Designing a minibinder against the RelE toxin

The starting design is a helical minibinder of 75 residues, set against the bacterial addiction module toxin RelE. Every structure and outcome here comes from computation, not from an assay.

Target sequence: MLKNLYWIASARKDMKEMPEEVQDVFGYALHLAQCGKKHSDAKVMTGFSGAGVLEVVEDYETDTYRAVYTVKIEDAVYVLHVFKKKSKKGIATPKPDMDKIRERLKQAEEHANSLRGK

Starting binder: MSLVTEFLDIALKYGLVNKEEYRRLKNKIKKDDLFQFYKLYRKLARKAENNDSAAKEDFEKAEELLFKLVIEFGQ

Predicted complex (target, then binder):
């Protein structure tokens, strides 16, 4: 009964490059999403018009890591972007990462549309 | 028996918990314990990757059990 899990662009490769402790936390959040649950620390990202775009943040050593994924596209989980943000200033997602999230959300929607033709 | 006991029996079989950890997790399950169960499941998956059909059967059972545990105790 687990929802399908899809990785957009380099997201899976990027996840595998994270510290194992970070991978455990993000993997757990994704597993909960596949079960139809939400990790308690997952936050809805604004600006995505109810597309169900969530973010989980994990601090590890001197760095902050983030995973961004969706839960409302075709009853599946799409991992859009996994990245490290150095802990210097602010909590805002950097513009280059926001741009990637937006582009990869389009790719997730296109992937889901291609599956509907079956 | 119980979902917790069935899962922990598999974890114990593969040496992923000792008897003290088994008893503690068996007697009281909380949300934080679900993360621990997920981590045990990941370790089982690695063992199944390199093993025969018996390990794969245990991994599939553990996956089913973890799913049920998340449904019952997850947020």
């Amino acid at each position: 009964m687990l929802k399908n899990l899809y990785w957009i662009a380099s997201a899976r490769k990027d996840m595998k490059e994270m510290p194992e402790e970070v991978q455990d936390v993000f993997g757990y959040a994704l597993h909960l999403a596949q079960c139809g649950k939400k990790h308690s620390d997952a936050k809805v990202m604004t600006g995505f018009s109810g597309a169900g775009v969530l973010e989980v943040v994990e601090d590890y050593e001197t760095d902050t890591y983030r995973a961004v994924y969706t839960v409302k596209i075709e009853d599946a989980v799409y991992v859009l972007h996994v990245f490290k943000k150095k802990s210097k200033k602010g909590i805002a997602t950097p513009k280059p990462d926001m741009d990637k999230i937006r582009e990869r959300l389009k790719q997730a929607e296109e992937h889901a549309n291609s599956l509907r033709g079956k | 028996m119980s979902l917790v006991t069935e899962f922990l029996d598999i974890a114990l079989k593969y040496g992923l918990v000792n008897k003290e950890e088994y008893r503690r997790l068996k007697n009281k399950i909380k949300k934080d314990d679900l993360f621990q169960f997920y981590k045990l499941y990941r370790k089982l998956a690695r063992k199944a990757e390199n093993n025969d059909s018996a390990a794969k059967e245990d991994f599939e059972k553990a996956e089913e059990l973890l799913f049920k545990l998340v449904i019952e105790f997850g947020q």

The binder's helix 3 lies along a target helix, placing Leu34, Phe35 and Tyr38 around target Tyr28, while binder Arg42 and Arg46 form salt bridges with target Asp24 and Glu20, respectively. Helix 4 covers the target's Met1, Leu2, His31, Leu32 and Cys35. Each round is compared with the baseline, the best design so far.

1. What does K31L/F35I/F67E/I71V do? Result: The modelled interaction gets much weaker. Binder Ile35 lacks the contact Phe35 makes with target Asp24. In helix 4, Glu67 hydrogen-bonds to the backbone of target Met1 but loses Cys35. Positions 31 and 71 only graze the target. Losing two aromatic rings may be the cost, though no substitution is isolated.

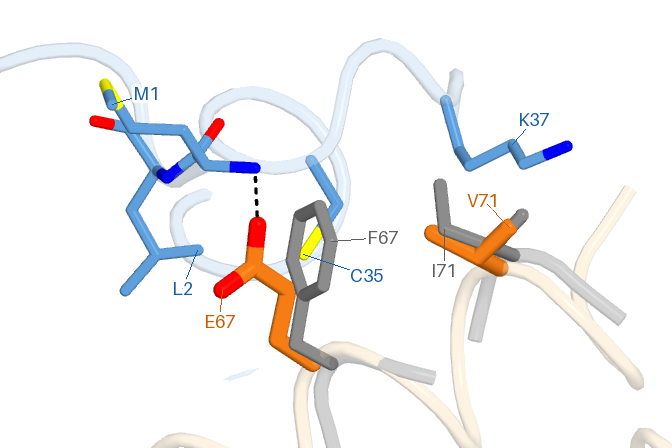
Binder substitutions F67E/I71V beside target Met1, Leu2, Cys35 and Lys37, with old side chains gray, new ones orange and target residues blue. In every panel, a dashed line is a polar contact in that particular model; only those that persist from model to model count as bonds in the text.

2. How does Y38F/R46Y/E63D/I71M fare? Result: It ranks far lower. The variant has no reliable placement, so its contacts are unknown. It removes the binder's Tyr38 hydroxyl, which bonds to the backbone of target Gly27, and the charge that pairs with target Glu20. Either could matter, as could the other substitutions.

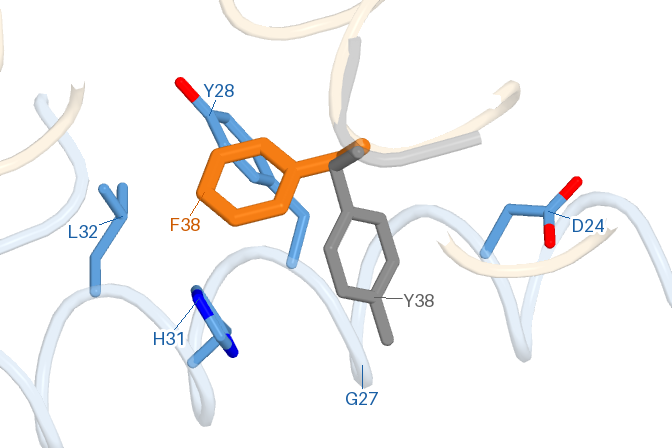
Y38F, laid onto the earlier design's pose, with target Gly27, Tyr28 and His31.

3. What happens with F67Y alone? Result: This is a better predicted binder and becomes the baseline. Binder Tyr67 keeps the ring's packing on target Met1, Leu2 and Cys35 and adds a hydrogen bond to the Met1 backbone. Adding a polar contact without giving up packing probably helps. Binder Tyr38 and Arg42 also gain packing on target Asp24 and Gln23, respectively.

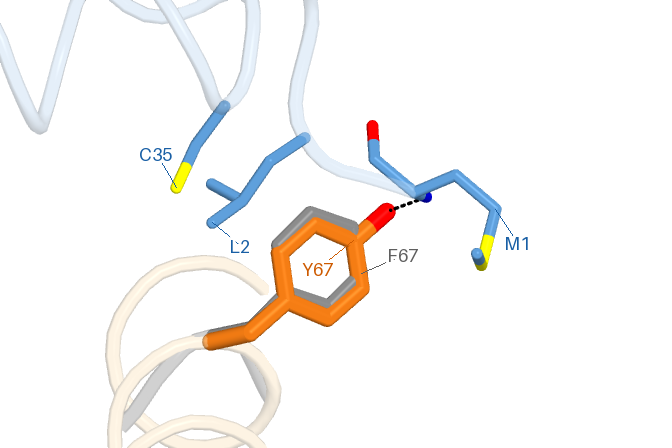
F67Y beside target Met1, Leu2 and Cys35.

4. What is the effect of F35N? Result: The design ranks far lower. Binder Phe35 spans target Asp24, Val25 and Tyr28, whereas the small, polar Asn35 reaches only Tyr28. The packing just gained by binder Tyr38 and Arg42 also disappears. This patch seems to need a broad nonpolar side chain.

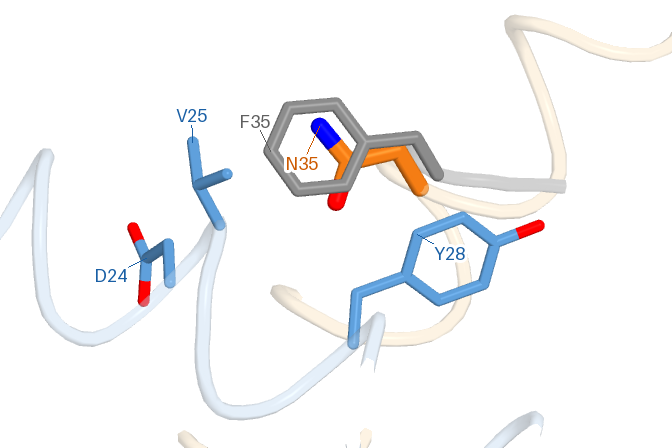
F35N with target Asp24, Val25 and Tyr28.

5. How does K31R/L34F/R46W/E63D compare? Result: It is a much poorer predicted binder. Binder Trp46 loses the salt bridge to target Glu20, and the shorter Asp63 only brushes target Leu2 and His31. Phe34 still rests on target Tyr28, and Arg31 stays peripheral. The blame cannot be divided from this round.

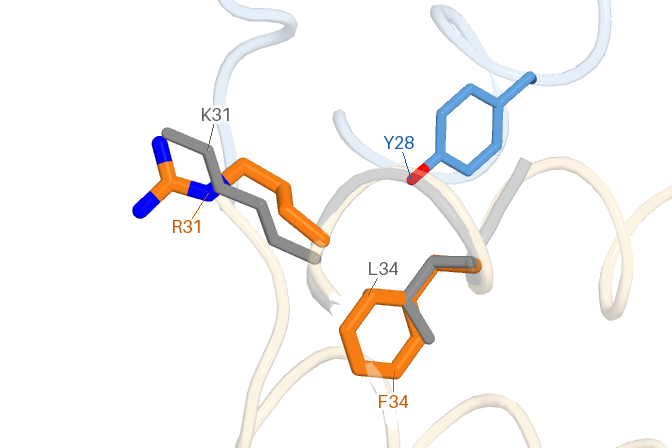
L34F/K31R near target Tyr28.

6. What follows from L34F/R42Q/Y67A/Q75M? Result: The ranking falls steeply, and no dependable pose emerges. Binder Gln42 lacks the charge to form a salt bridge with target Asp24, and Ala67 lacks the ring that covers target Met1, Leu2 and Cys35. Both are plausible costs, mixed here with two other changes.

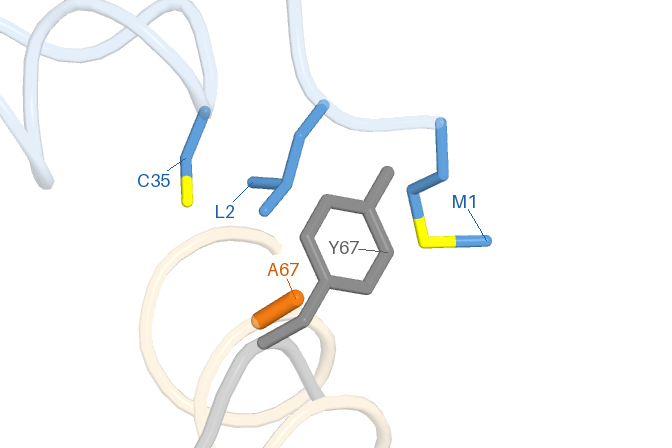
Y67A beside target Met1, Leu2 and Cys35.

7. What does L34F do by itself? Result: The modelled interaction becomes much weaker. Binder Leu34 sits against target Tyr28, but Phe34 hardly reaches it. A flat, rigid ring may fit this spot less well than branched leucine, which could also contribute to rounds 5 and 6.

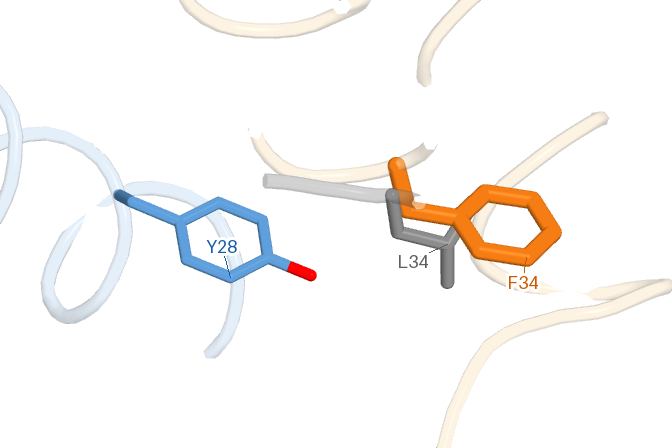
L34F next to target Tyr28.

8. How does Y38W fare? Result: The ranking is about the same, and Tyr38 stays. Binder Trp38 still covers target Gly27, Tyr28 and His31, while its hydrogen bond goes to the backbone of Asp24 instead of Gly27. Binder Glu63 loses its packing on target Leu2. Either aromatic hydrogen-bond donor appears to serve at position 38.

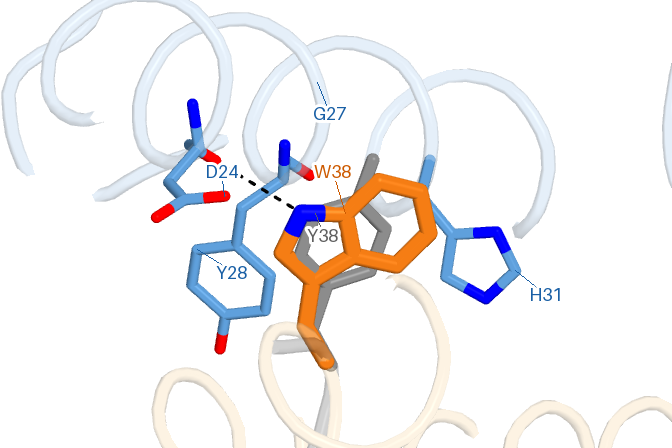
Y38W among target Asp24, Gly27, Tyr28 and His31.

9. What happens with E63W? Result: It is a poorer predicted binder. In the binder's helix 4, Trp63 keeps the contact with target Leu2 and adds His31, while Arg42 gains packing on target Asp24. These contacts do not explain the decline; touching more of the target is no guarantee of a higher rank.

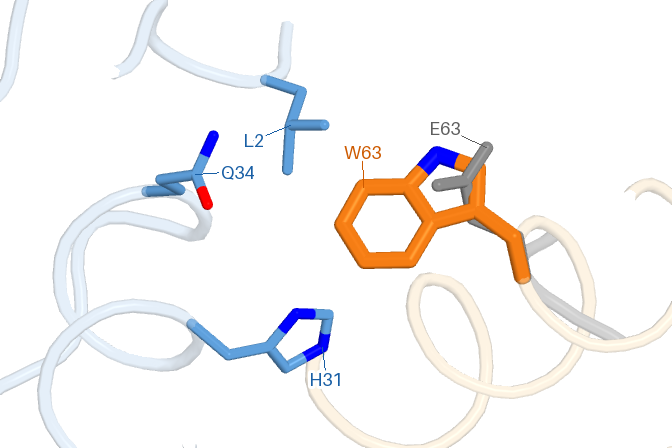
E63W with target Leu2, His31 and Gln34.

10. What is the effect of G74F? Result: The modelled interaction gets stronger, and Phe74 joins the baseline. Gly74, in the binder's terminal loop, has no side chain and only skims target Lys37. Phe74 packs against target Leu32, Lys37 and Lys38. Lysine's long hydrocarbon stem can support a ring, so the gain probably comes from covering more nonpolar surface.

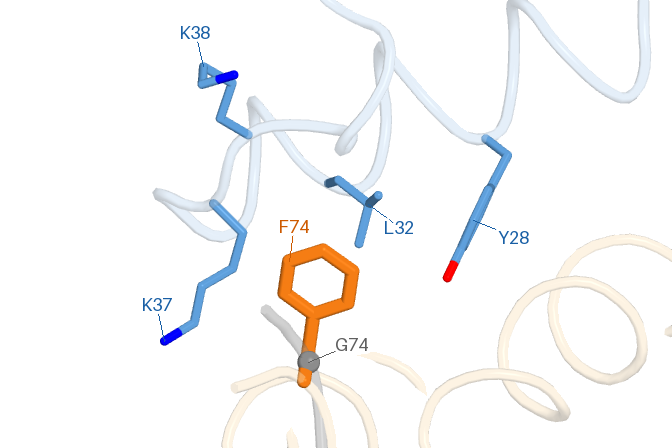
G74F with target Tyr28, Leu32, Lys37 and Lys38.

11. How does L34H compare? Result: It ranks much lower. Binder His34 still contacts target Tyr28, although Phe74 loses target Lys38. The contacts say little about so large a drop. Both rings tried at position 34 fare badly, suggesting a preference for leucine's shape.

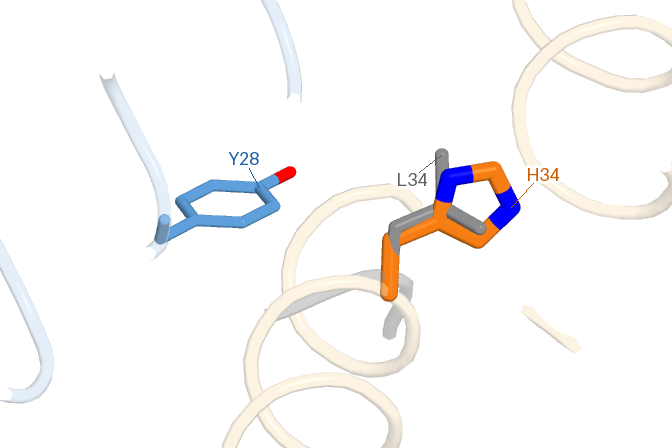
L34H next to target Tyr28.

12. What does K39E/R42N/Y67M/F74M do? Result: This is a far poorer predicted binder, with no trustworthy pose. The binder trades two positive charges near target Asp24 for an acid and an amide, and replaces both rings gained earlier with methionine. Charge repulsion and lost packing are both possible causes.

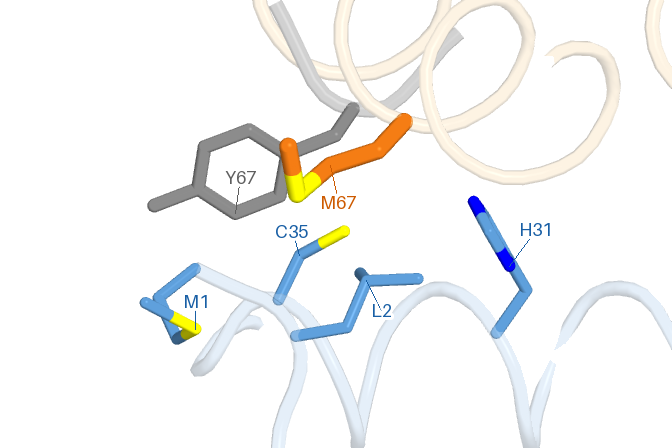
Y67M with target Met1, Leu2, His31 and Cys35.

13. What follows from N18S? Result: The modelled interaction is essentially unchanged, and Asn18 stays. Neither side chain in this binder loop makes lasting contact with the target, which fits the neutral outcome.

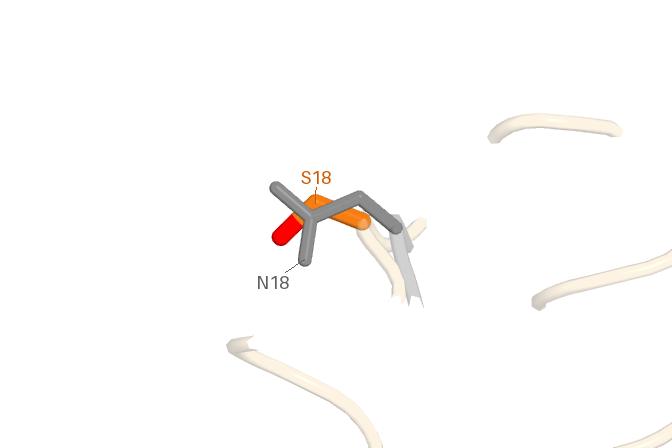
N18S, with no target residue close enough to draw.

14. How does V70W fare? Result: The design drops far down the ranking and cannot be placed with confidence. In helix 4, binder Val70 nestles against target Leu32 and Cys35. Tryptophan is probably too bulky for that space.

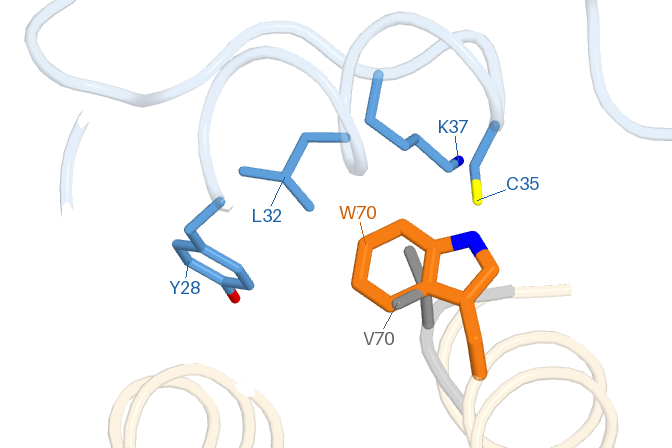
V70W with target Tyr28, Leu32, Cys35 and Lys37.

15. What happens with K19Q/K47L/V70I/I71Q? Result: The design ranks higher, and all four substitutions enter the baseline. Binder Ile70 keeps the packing on target Leu32 and Cys35. Gln71 hydrogen-bonds to the backbone of target Cys35, which Ile71 only brushed, and Phe74 gains a backbone hydrogen bond with target Lys37. Positions 19 and 47 make no stable target contact. Meanwhile, binder Leu34 loses its packing on target Tyr28, and Arg42 its bonds to target Glu20 and Gln23. The new hydrogen bonds may outweigh these losses, but no single substitution can be credited.

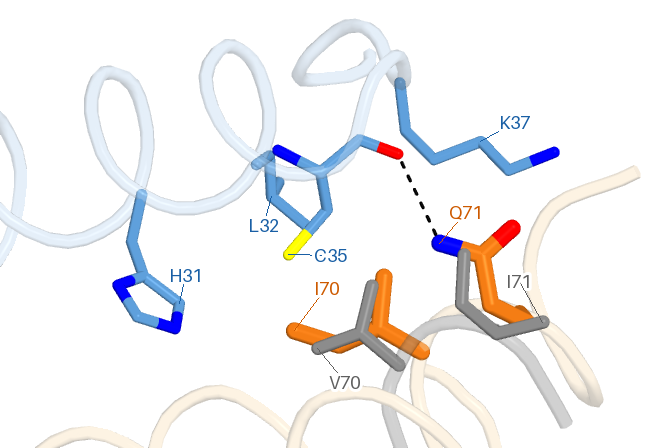
V70I/I71Q with target His31, Leu32, Cys35 and Lys37.

16. What does E60A do? Result: The ranking hardly moves, and Glu60 stays. This position in the binder's helix 4 has no steady target contact with either side chain, so its charge appears to matter little.

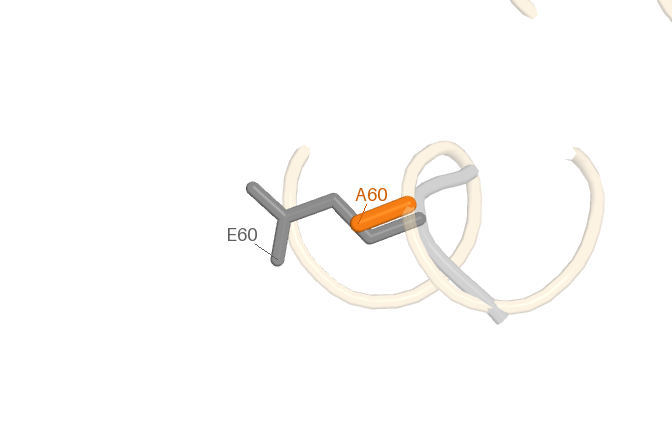
E60A, with no target residue near enough to show.

The best design is the one from round 15, carrying K19Q/K47L/F67Y/V70I/I71Q/G74F. It is a far better predicted binder than the start, and its interface is modelled with confidence.

Final binder: MSLVTEFLDIALKYGLVNQEEYRRLKNKIKKDDLFQFYKLYRKLARLAENNDSAAKEDFEKAEELLYKLIQEFFQ

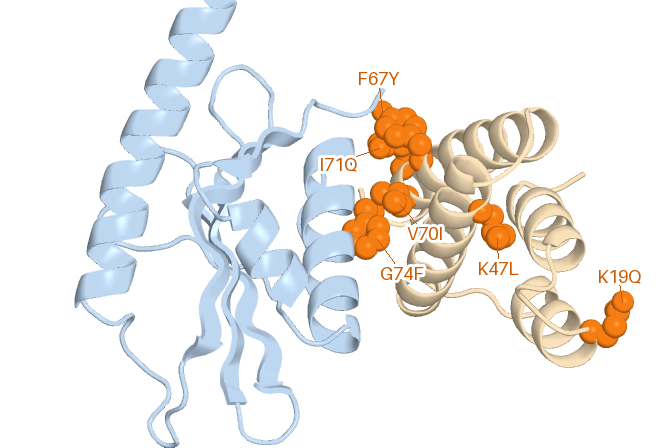
The final complex, with the target pale blue, the binder pale orange and side chains that differ from the start as orange spheres.

Against this target, the predictions favor aromatic packing combined with hydrogen bonds to the target's backbone. On the binder's helix 3, they favor Phe35 over target Asp24, Val25 and Tyr28, and tyrosine or tryptophan at 38 over target Gly27, Tyr28 and His31. Leucine is preferred at 34, although its direct packing does not persist. Keeping positive side chains near target Glu20 and Asp24 seems prudent, but they are never changed alone, and the final interface lacks the starting salt bridges.

On helix 4 and the terminal loop, the predictions favor Tyr67 over target Met1, Leu2 and Cys35, valine or isoleucine at 70 against target Leu32 and Cys35, and Phe74 beside target Leu32 and Lys37. Gln71 may help by bonding to the target's Cys35 backbone. They argue against phenylalanine or histidine at binder position 34, a small polar residue at 35, and tryptophan at 63 or 70.